# A minibinder for the heme-binding protein of Rhodoplanes sp. Z2-YC6860

Target, the heme-binding protein: MKDCIMRSSSTAAAYLIATVALLQPAHAEPPQGVVMVRDLSLQLAKQIAQAALDHCRAQNFKVGVSVVDRGAHVLISIRDDGTAHHVIELAERKAYTARIFRQTTGQFVDRIISNPRSQGLKDTKGVLASLGGVPIKVGDDTIGSVGVSGAPGGQNDEDCAAAGVAKVADQLK

Starting binder: DDEDIYGMRVYKGKGRFAYDKKGNVHELSEEELKEILKDFDEDDDRPRQVYVRRDKNGRFVKVRTVN

Backbone model:
């Protein structure tokens, strides 16, 4: 009885293994009614916004900061004391631009300058072709972005935004 | 050729962050910045694309400047 079971089990297992390997299922994924995506949390958005603000403050720059999620919805906007009324709108548009194009707004500006046929991209509703936007990524997956406005020169704005993302880089998993 | 190359934007002799091929941000140390930025002029208002990589000790070093 043990030998019949052992021989049958061994023969059946080898046969089943070979059969499964040869028939390898070509199943497409079942239709999905919902998808799962990574999205930026408010908890990280707050840390990013504060770190961007702090980086600018360390250089005596008073700015507005806006952090958006995967859908480009604002999670948080903060404005330093005494900044101009419009800095939040500009920061939001820079964040939006970095989110939808999945690149820094500096990279976006350089792209449209070097590729004249891309000039129309700056006319996308809500876009601002101005430095100060940085995407927030997990690998090659863009889950949000941060925008900064109000520093002297757009490079300073973008450095503050990048500092915000760098502060939480180890938590972007 | 088997190591990742990072893009870094330098403007008016300033830069602080490098971006990997996927666009993830990496901050450079003050020591790394001092060495990489030493040849850049703060009065030059042309943005420069700098390629950097990590050496055997994990430090960012300049590969080349492109414009």
């Amino acid at each position: 009885m043990k030998d019949c079971i052992m021989r049958s089990s061994s023969t059946a297992a080898a046969y089943l293994i070979a059969t499964v390997a040869l028939l390898q299922p070509a199943h497409a994924e079942p239709p999905q009614g919902v998808v799962m995506v990574r999205d930026l949390s408010l908890q990280l958005a707050k840390q990013i916004a504060q770190a961007a603000l702090d980086h600018c403050r360390a250089q005596n720059f008073k700015v507005g900061v806006s952090v958006v999620d995967r859908g480009a919805h604002v999670l948080i906007s903060i404005r330093d004391d005494g900044t101009a009324h419009h800095v939040i709108e500009l920061a939001e548009r820079k964040a939006y631009t970095a989110r939808i194009f999945r690149q820094t707004t500096g990279q976006f500006v350089d792209r449209i300058i070097s590729n004249p046929r891309s000039q129309g991209l700056k006319d996308t509703k809500g876009v601002l072709a101005s430095l100060g936007g940085v995407p927030i990524k997990v690998g090659d997956d863009t889950i949000g972005s941060v925008g900064v406005s109000g520093a002297p020169g757009g490079q300073n704005d973008e450095d503050c935004a990048a500092a915000g993302v760098a502060k939480v880089a180890d938590q972007l998993k | 050729d088997d190591e990742d190359i990072y893009g870094m934007r330098v403007y008016k002799g300033k830069g602080r962050f490098a971006y990997d091929k996927k666009g993830n941000v990496h901050e450079l140390s003050e020591e790394e910045l001092k060495e990489i930025l030493k040849d850049f002029d703060e009065d030059d208002d042309r943005p420069r694309q700098v390629y950097v990589r990590r050496d055997k000790n994990g430090r960012f070093v300049k590969v080349r400047t492109v414009n």

All structures and effects on binding described here were computed, and none was tested by experiment.

(1) Owing to the binder changes K22N, G23Q, N24I and E27K, the complex was predicted to weaken relative to the parent sequence, meaning the best design so far. Binder K22 had made a backbone hydrogen bond to target K137, and binder N24 had hydrogen-bonded to the backbone of target G139. An isoleucine side chain cannot form such bonds, but the mutant could not be placed reliably, so the cause remained open.

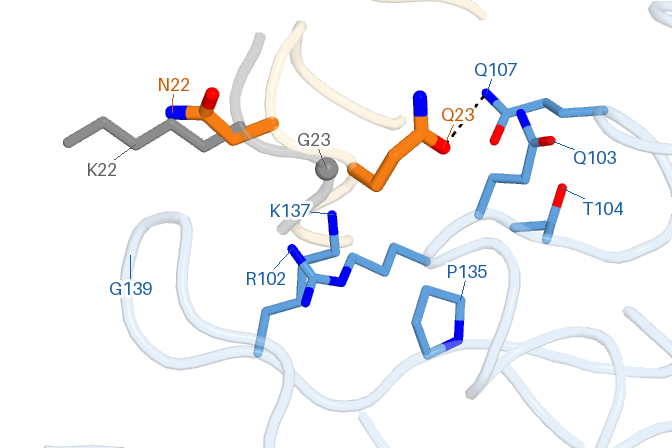
Binder changes K22N and G23Q, with old side chains gray and new ones orange, near target Q103, Q107, K137 and G139 in blue. Dashes in these pictures mark polar contacts in a single prediction; the text counts only contacts that most of the models share.

(2) The combination Y19F, G23S, V25M and H26Y was classed as affinity-enhancing in the prediction and became the parent sequence. Binder F19 kept the contact with target T104 and added V134, while the longer M25 reached target A162 as well as V165 and A166. Binder S23 lay against target Q103 and hydrogen-bonded to Q107, and binder Y26 made no lasting contact. Elsewhere, binder Y11, D20 and N24 gained contacts with target N156, Q107 and K137, respectively, while binder R9 lost its hydrogen bond to target Q155. Fuller nonpolar packing and the new polar bonds may both have helped.

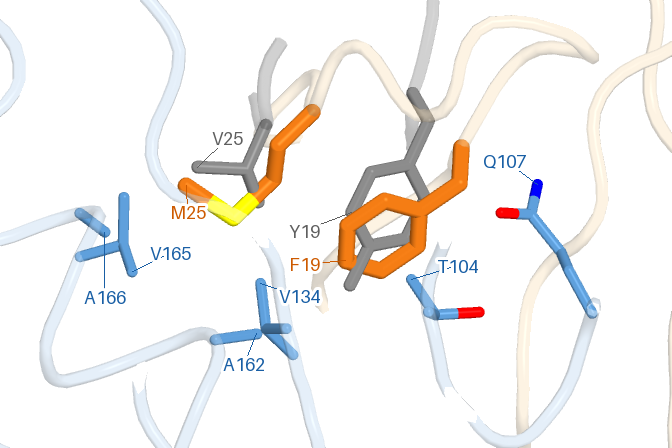
Binder changes V25M and Y19F beside target T104, V134, A162, V165 and A166.

(3) The predicted affinity of the S23L, N24W, M25N and P47T mutant came out far behind that of the parent sequence, and its placement was uncertain. Binder position 23 lost the hydroxyl available to target Q107, position 24 lost the amide that had bonded to target K137, and a polar asparagine replaced the methionine lying on the target's nonpolar helix face. Any of these could have been costly.

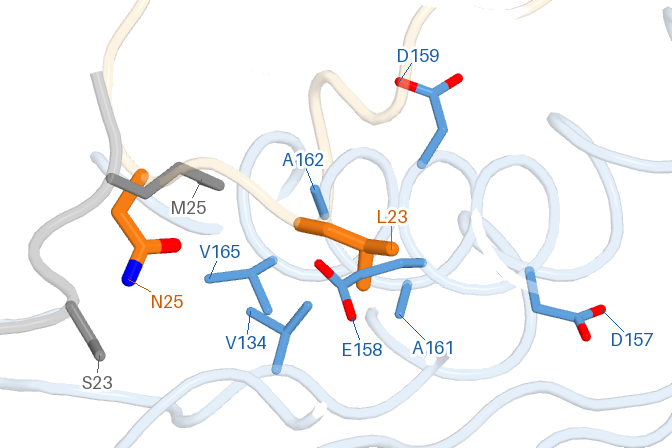
Binder changes S23L and M25N, overlaid on the parent's pose, near target V134, A162 and V165.

(4) The computed effect of R9L with E27I on binding was strongly detrimental. Binder R9 had rested against target L131 and Q155, whereas binder E27 only grazed target A166. Leucine lacks the reach and charge of arginine, a plausible explanation, although the changes were not separated and no dependable complex emerged.

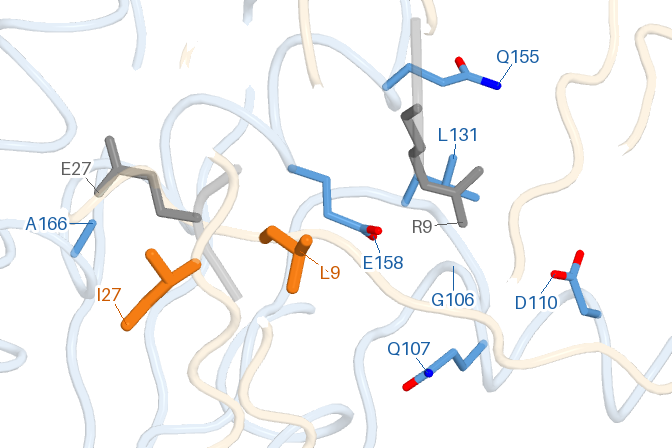
Binder changes R9L and E27I, overlaid on the parent's pose, near target D110, L131, Q155 and A166.

(5) The complex formed with the binder bearing L33V was predicted to be about as tight as before, and the parent sequence was retained. Neither leucine nor valine at this site in the binder's first helix engaged the target consistently, which probably explained the indifference.

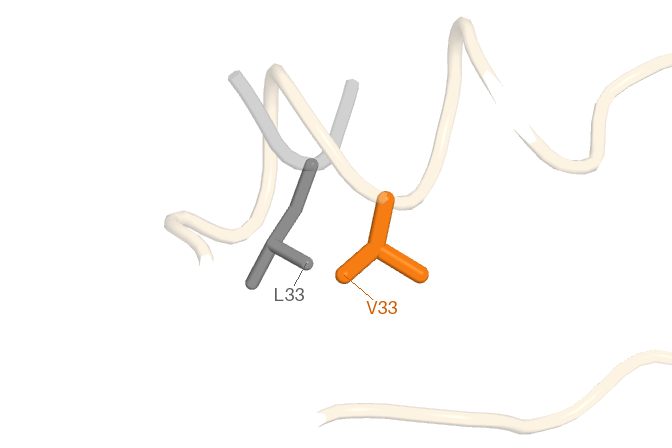
Binder change L33V, with no target residue near enough to be shown.

(6) For binding to the target, F17L with F19E was predicted to be severely detrimental, leaving no well-defined binding mode. Both rings had projected from the binder's second strand, F17 onto target A162, A163 and A166, and F19 onto target T104 and V134. Leucine presumably covered the alanines less fully, and a carboxylate would be costly to bury beside valine.

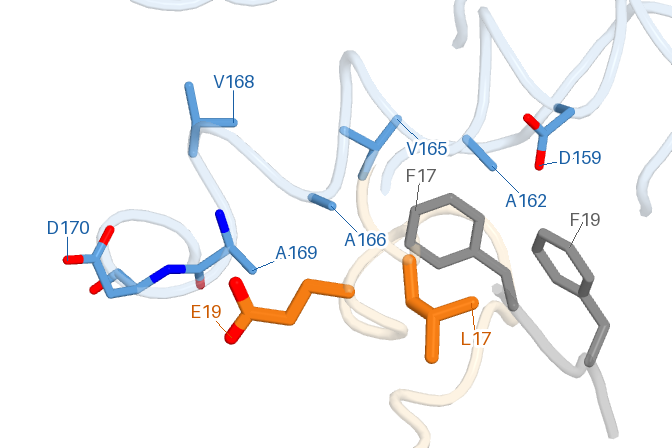
Binder changes F17L and F19E, overlaid on the parent's pose, near target D159, A162, V165 and A166.

(7) Owing to P47I, the modeled complex strengthened, and the change was carried forward. Proline in this binder loop had made no persistent contact, whereas isoleucine lay against target Q155. This added packing, perhaps helped by a less constrained backbone, apparently outweighed the loss of the contact between binder R9 and target L131 and of the hydrogen bond between binder N24 and target K137.

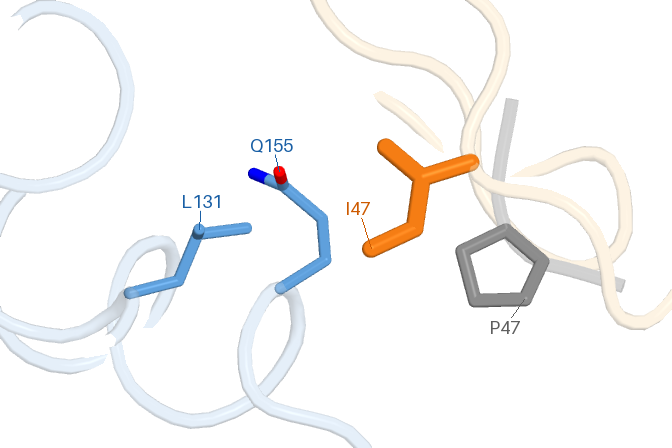
Binder change P47I near target L131 and Q155.

(8) The pair R9N and I47V was classed as affinity-reducing in the prediction. In the parent sequence, binder R9 now touched target G106 and Q155, hydrogen-bonded to the G106 backbone and formed a salt bridge with target D110. Asparagine bonded instead to target Q155 and E158, while binder V47 kept the Q155 contact and binder N24 regained its bond to target K137. These hydrogen bonds seemingly did not make up for the ion pair, though the smaller valine may also have mattered.

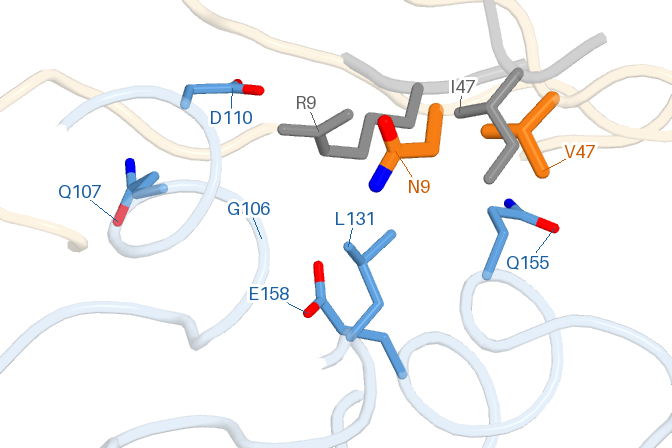
Binder changes R9N and I47V near target G106, D110, Q155 and E158.

(9) The predicted affinity of the R48K mutant came out about even with that of the parent sequence, which was kept. The change preserved a positive charge in the binder's fourth strand, where neither side chain held a stable contact with the target.

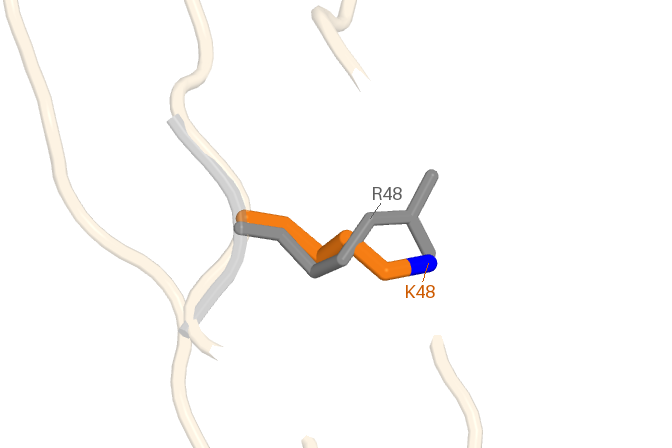
Binder change R48K, with no target residue close enough to appear.

(10) The computed effect of D20Q with M25R was strongly detrimental, and the binder's position became uncertain. Binder D20 had bonded to target Q107 through its backbone, which glutamine could in principle also do. The other change brought a charge to the nonpolar patch of target A162, V165 and A166, making it the likelier cause on chemical grounds.

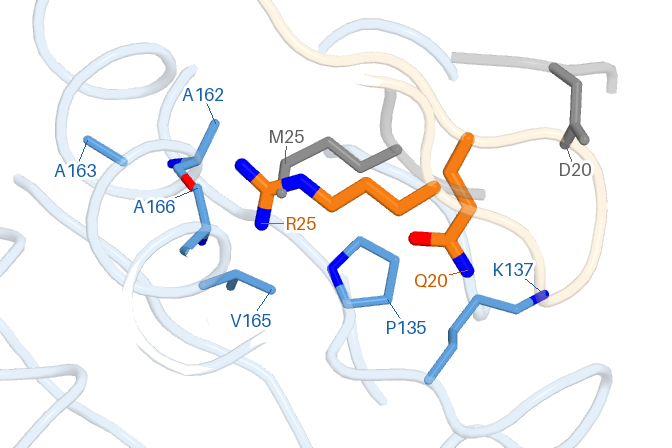
Binder changes M25R and D20Q, overlaid on the parent's pose, near target K137, A162, V165 and A166.

(11) The complex formed with the binder bearing S23G was predicted to be looser than with the parent sequence. Serine had contacted target Q103 and hydrogen-bonded to Q107, whereas glycine only brushed these residues and their surroundings. This reversion isolated one change from mutant 2 and supported a contribution from the small polar side chain.

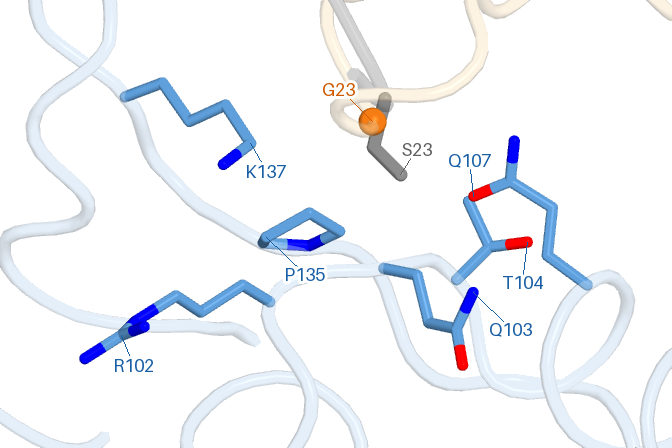
Binder change S23G near target R102, Q103, Q107, P135 and K137.

(12) For binding, the set R9Q, F17W, K22Y and M25V was predicted to be highly detrimental. It removed the charges behind the salt bridges from binder R9 to target D110 and from binder K22 to target D140. It also enlarged one side chain on the target's alanine-rich helix and shortened another. No reliable arrangement was found, and the individual costs remained unknown.

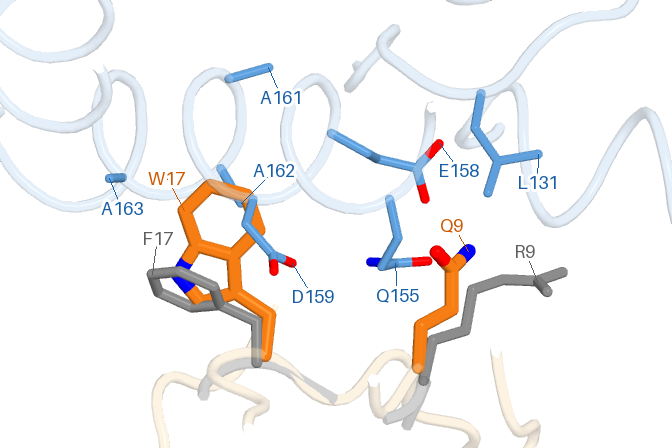
Binder changes R9Q and F17W, overlaid on the parent's pose, near target Q155, D159, A162 and A163.

(13) Owing to M25R alone, the modeled complex weakened greatly and lost its defined geometry. This change was therefore sufficient to explain mutant 10. Target A162, V165 and A166 had accommodated methionine, but their side chains presumably offered nothing to repay the removal of water from a charged guanidinium group.

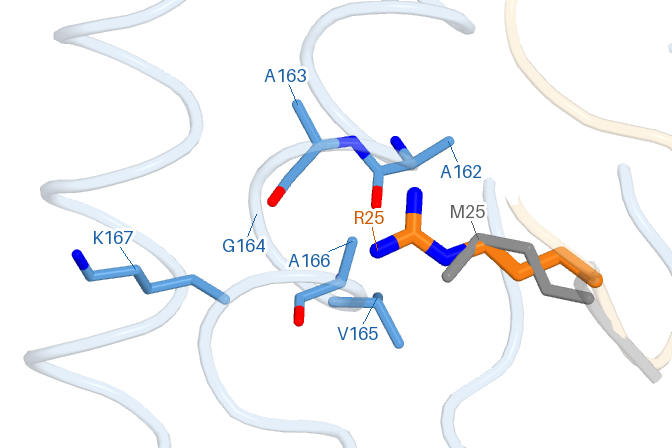
Binder change M25R, overlaid on the parent's pose, near target A162, V165 and A166.

(14) The pair K14Y and E27A was classed as affinity-reducing in the prediction. Binder K14 and E27 had only skimmed target Q59 and A166, respectively. Their replacements made no lasting contact, while binder F17 gained one with target D159. These small differences did not clearly explain the decline.

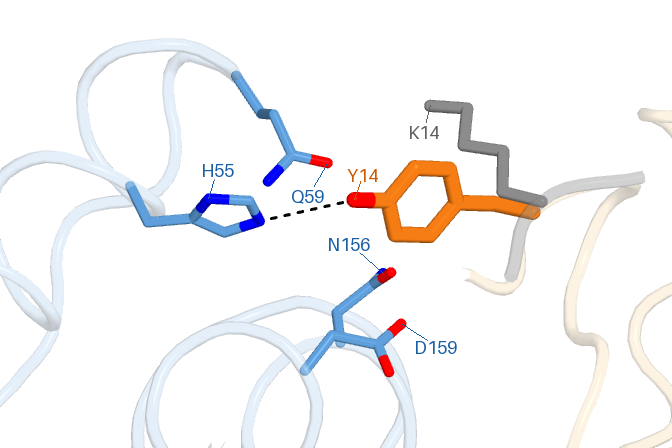
Binder change K14Y near target H55, Q59, N156 and D159.

(15) The predicted affinity of the F17V and K22E mutant fell far behind that of the parent sequence, with no trustworthy placement. Valine was probably too short to cover target A162, A163 and A166 as the ring had. Glutamate at binder position 22 could also have turned the attraction to target D140 into repulsion.

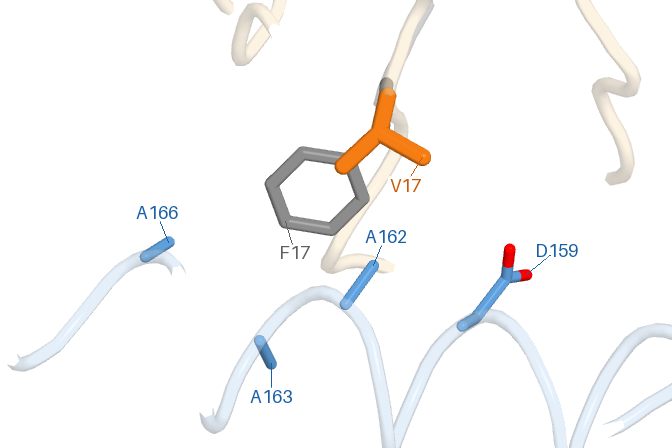
Binder change F17V, overlaid on the parent's pose, near target D159, A162, A163 and A166.

(16) The computed effect of N24W was strongly detrimental. Binder N24 had made only glancing contact with target K137 and G139, so lost interactions hardly accounted for the result. The rigid, bulky indole may not have fitted beside this target loop, although the model was too uncertain to establish a clash.

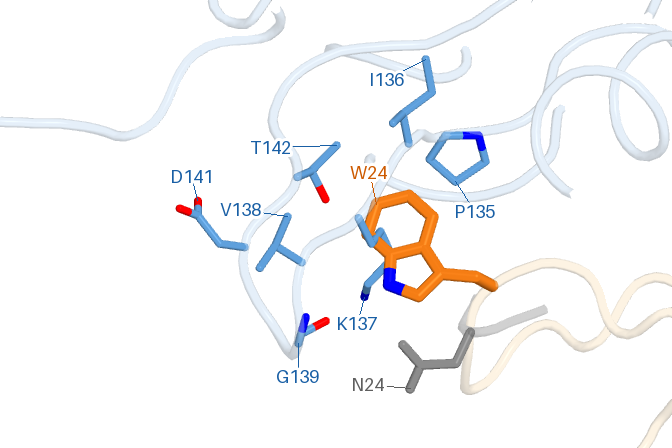
Binder change N24W, overlaid on the parent's pose, near target K137, V138 and G139.

(17) The complex formed with the binder bearing F19H, K22E, E27H and Q49E was predicted to be far looser, and its geometry was unresolved. Histidine made the ring facing target T104 and V134 more polar, and binder E22 again reversed the charge near target D140. Binder Q49 had lightly touched target D110, so glutamate there may have added repulsion. No single cause was isolated.

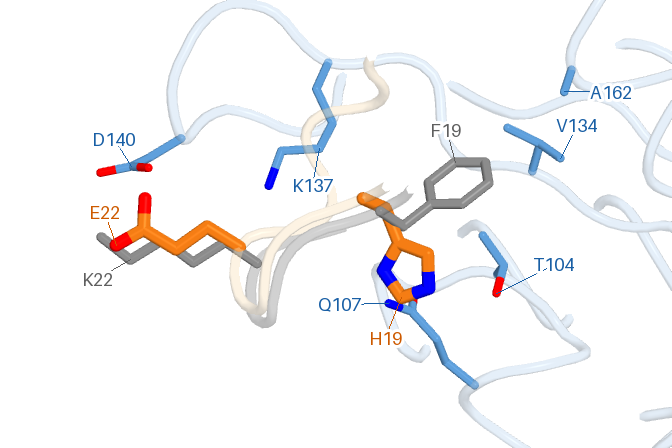
Binder changes F19H and K22E, overlaid on the parent's pose, near target T104, V134, K137 and D140.

(18) For binding to the target, N24R with V52L was predicted to be beneficial, and both changes were kept. Binder R24 lay against target G139 and formed a salt bridge with D140, suggesting that a flexible cation suited this loop where tryptophan had not. Binder Y11 gained contact with target G153. Binder L52, like the valine before it, had no stable target contact, but an indirect contribution could not be excluded.

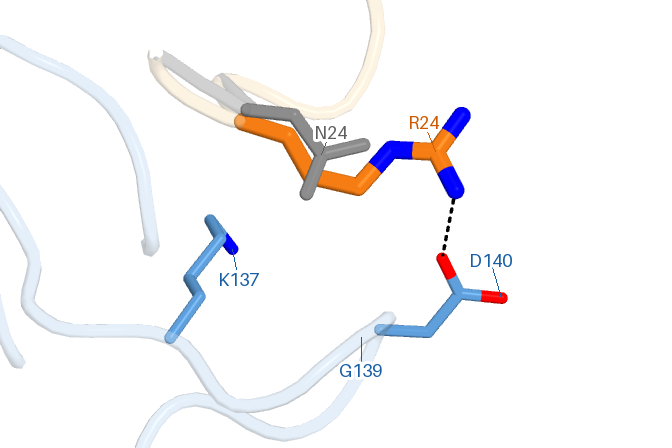
Binder change N24R beside target K137, G139 and D140.

Mutant 18 was the best design overall, carrying Y19F, G23S, N24R, V25M, H26Y, P47I and V52L. Its interface was modeled with confidence, and its predicted binding was far better than that of the starting binder.

Final binder: DDEDIYGMRVYKGKGRFAFDKKSRMYELSEEELKEILKDFDEDDDRIRQVYLRRDKNGRFVKVRTVN

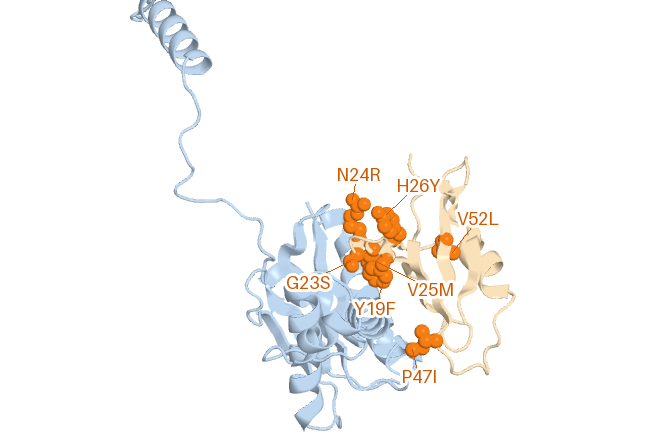
The whole final complex, with the target pale blue, the binder pale orange and side chains that differ from the start as orange spheres.

The predictions favored a nonpolar center on the binder: F17 and M25 over the target helix bearing A162, A163, V165 and A166, and F19 against target T104 and V134. Around it they favored long, positive side chains, with binder R9 paired with target D110, and binder K22 and R24 with target D140. A small hydrogen-bonding residue, binder S23, suited target Q103 and Q107, while binder Y11 and I47 supplied packing against target Q155.

Single changes argued against arginine at binder position 25, tryptophan at 24 and glycine at 23. With less certainty, because the changes came in groups, the predictions also disfavored replacing F17, making position 19 polar, or removing the positive charge at 9 or 22.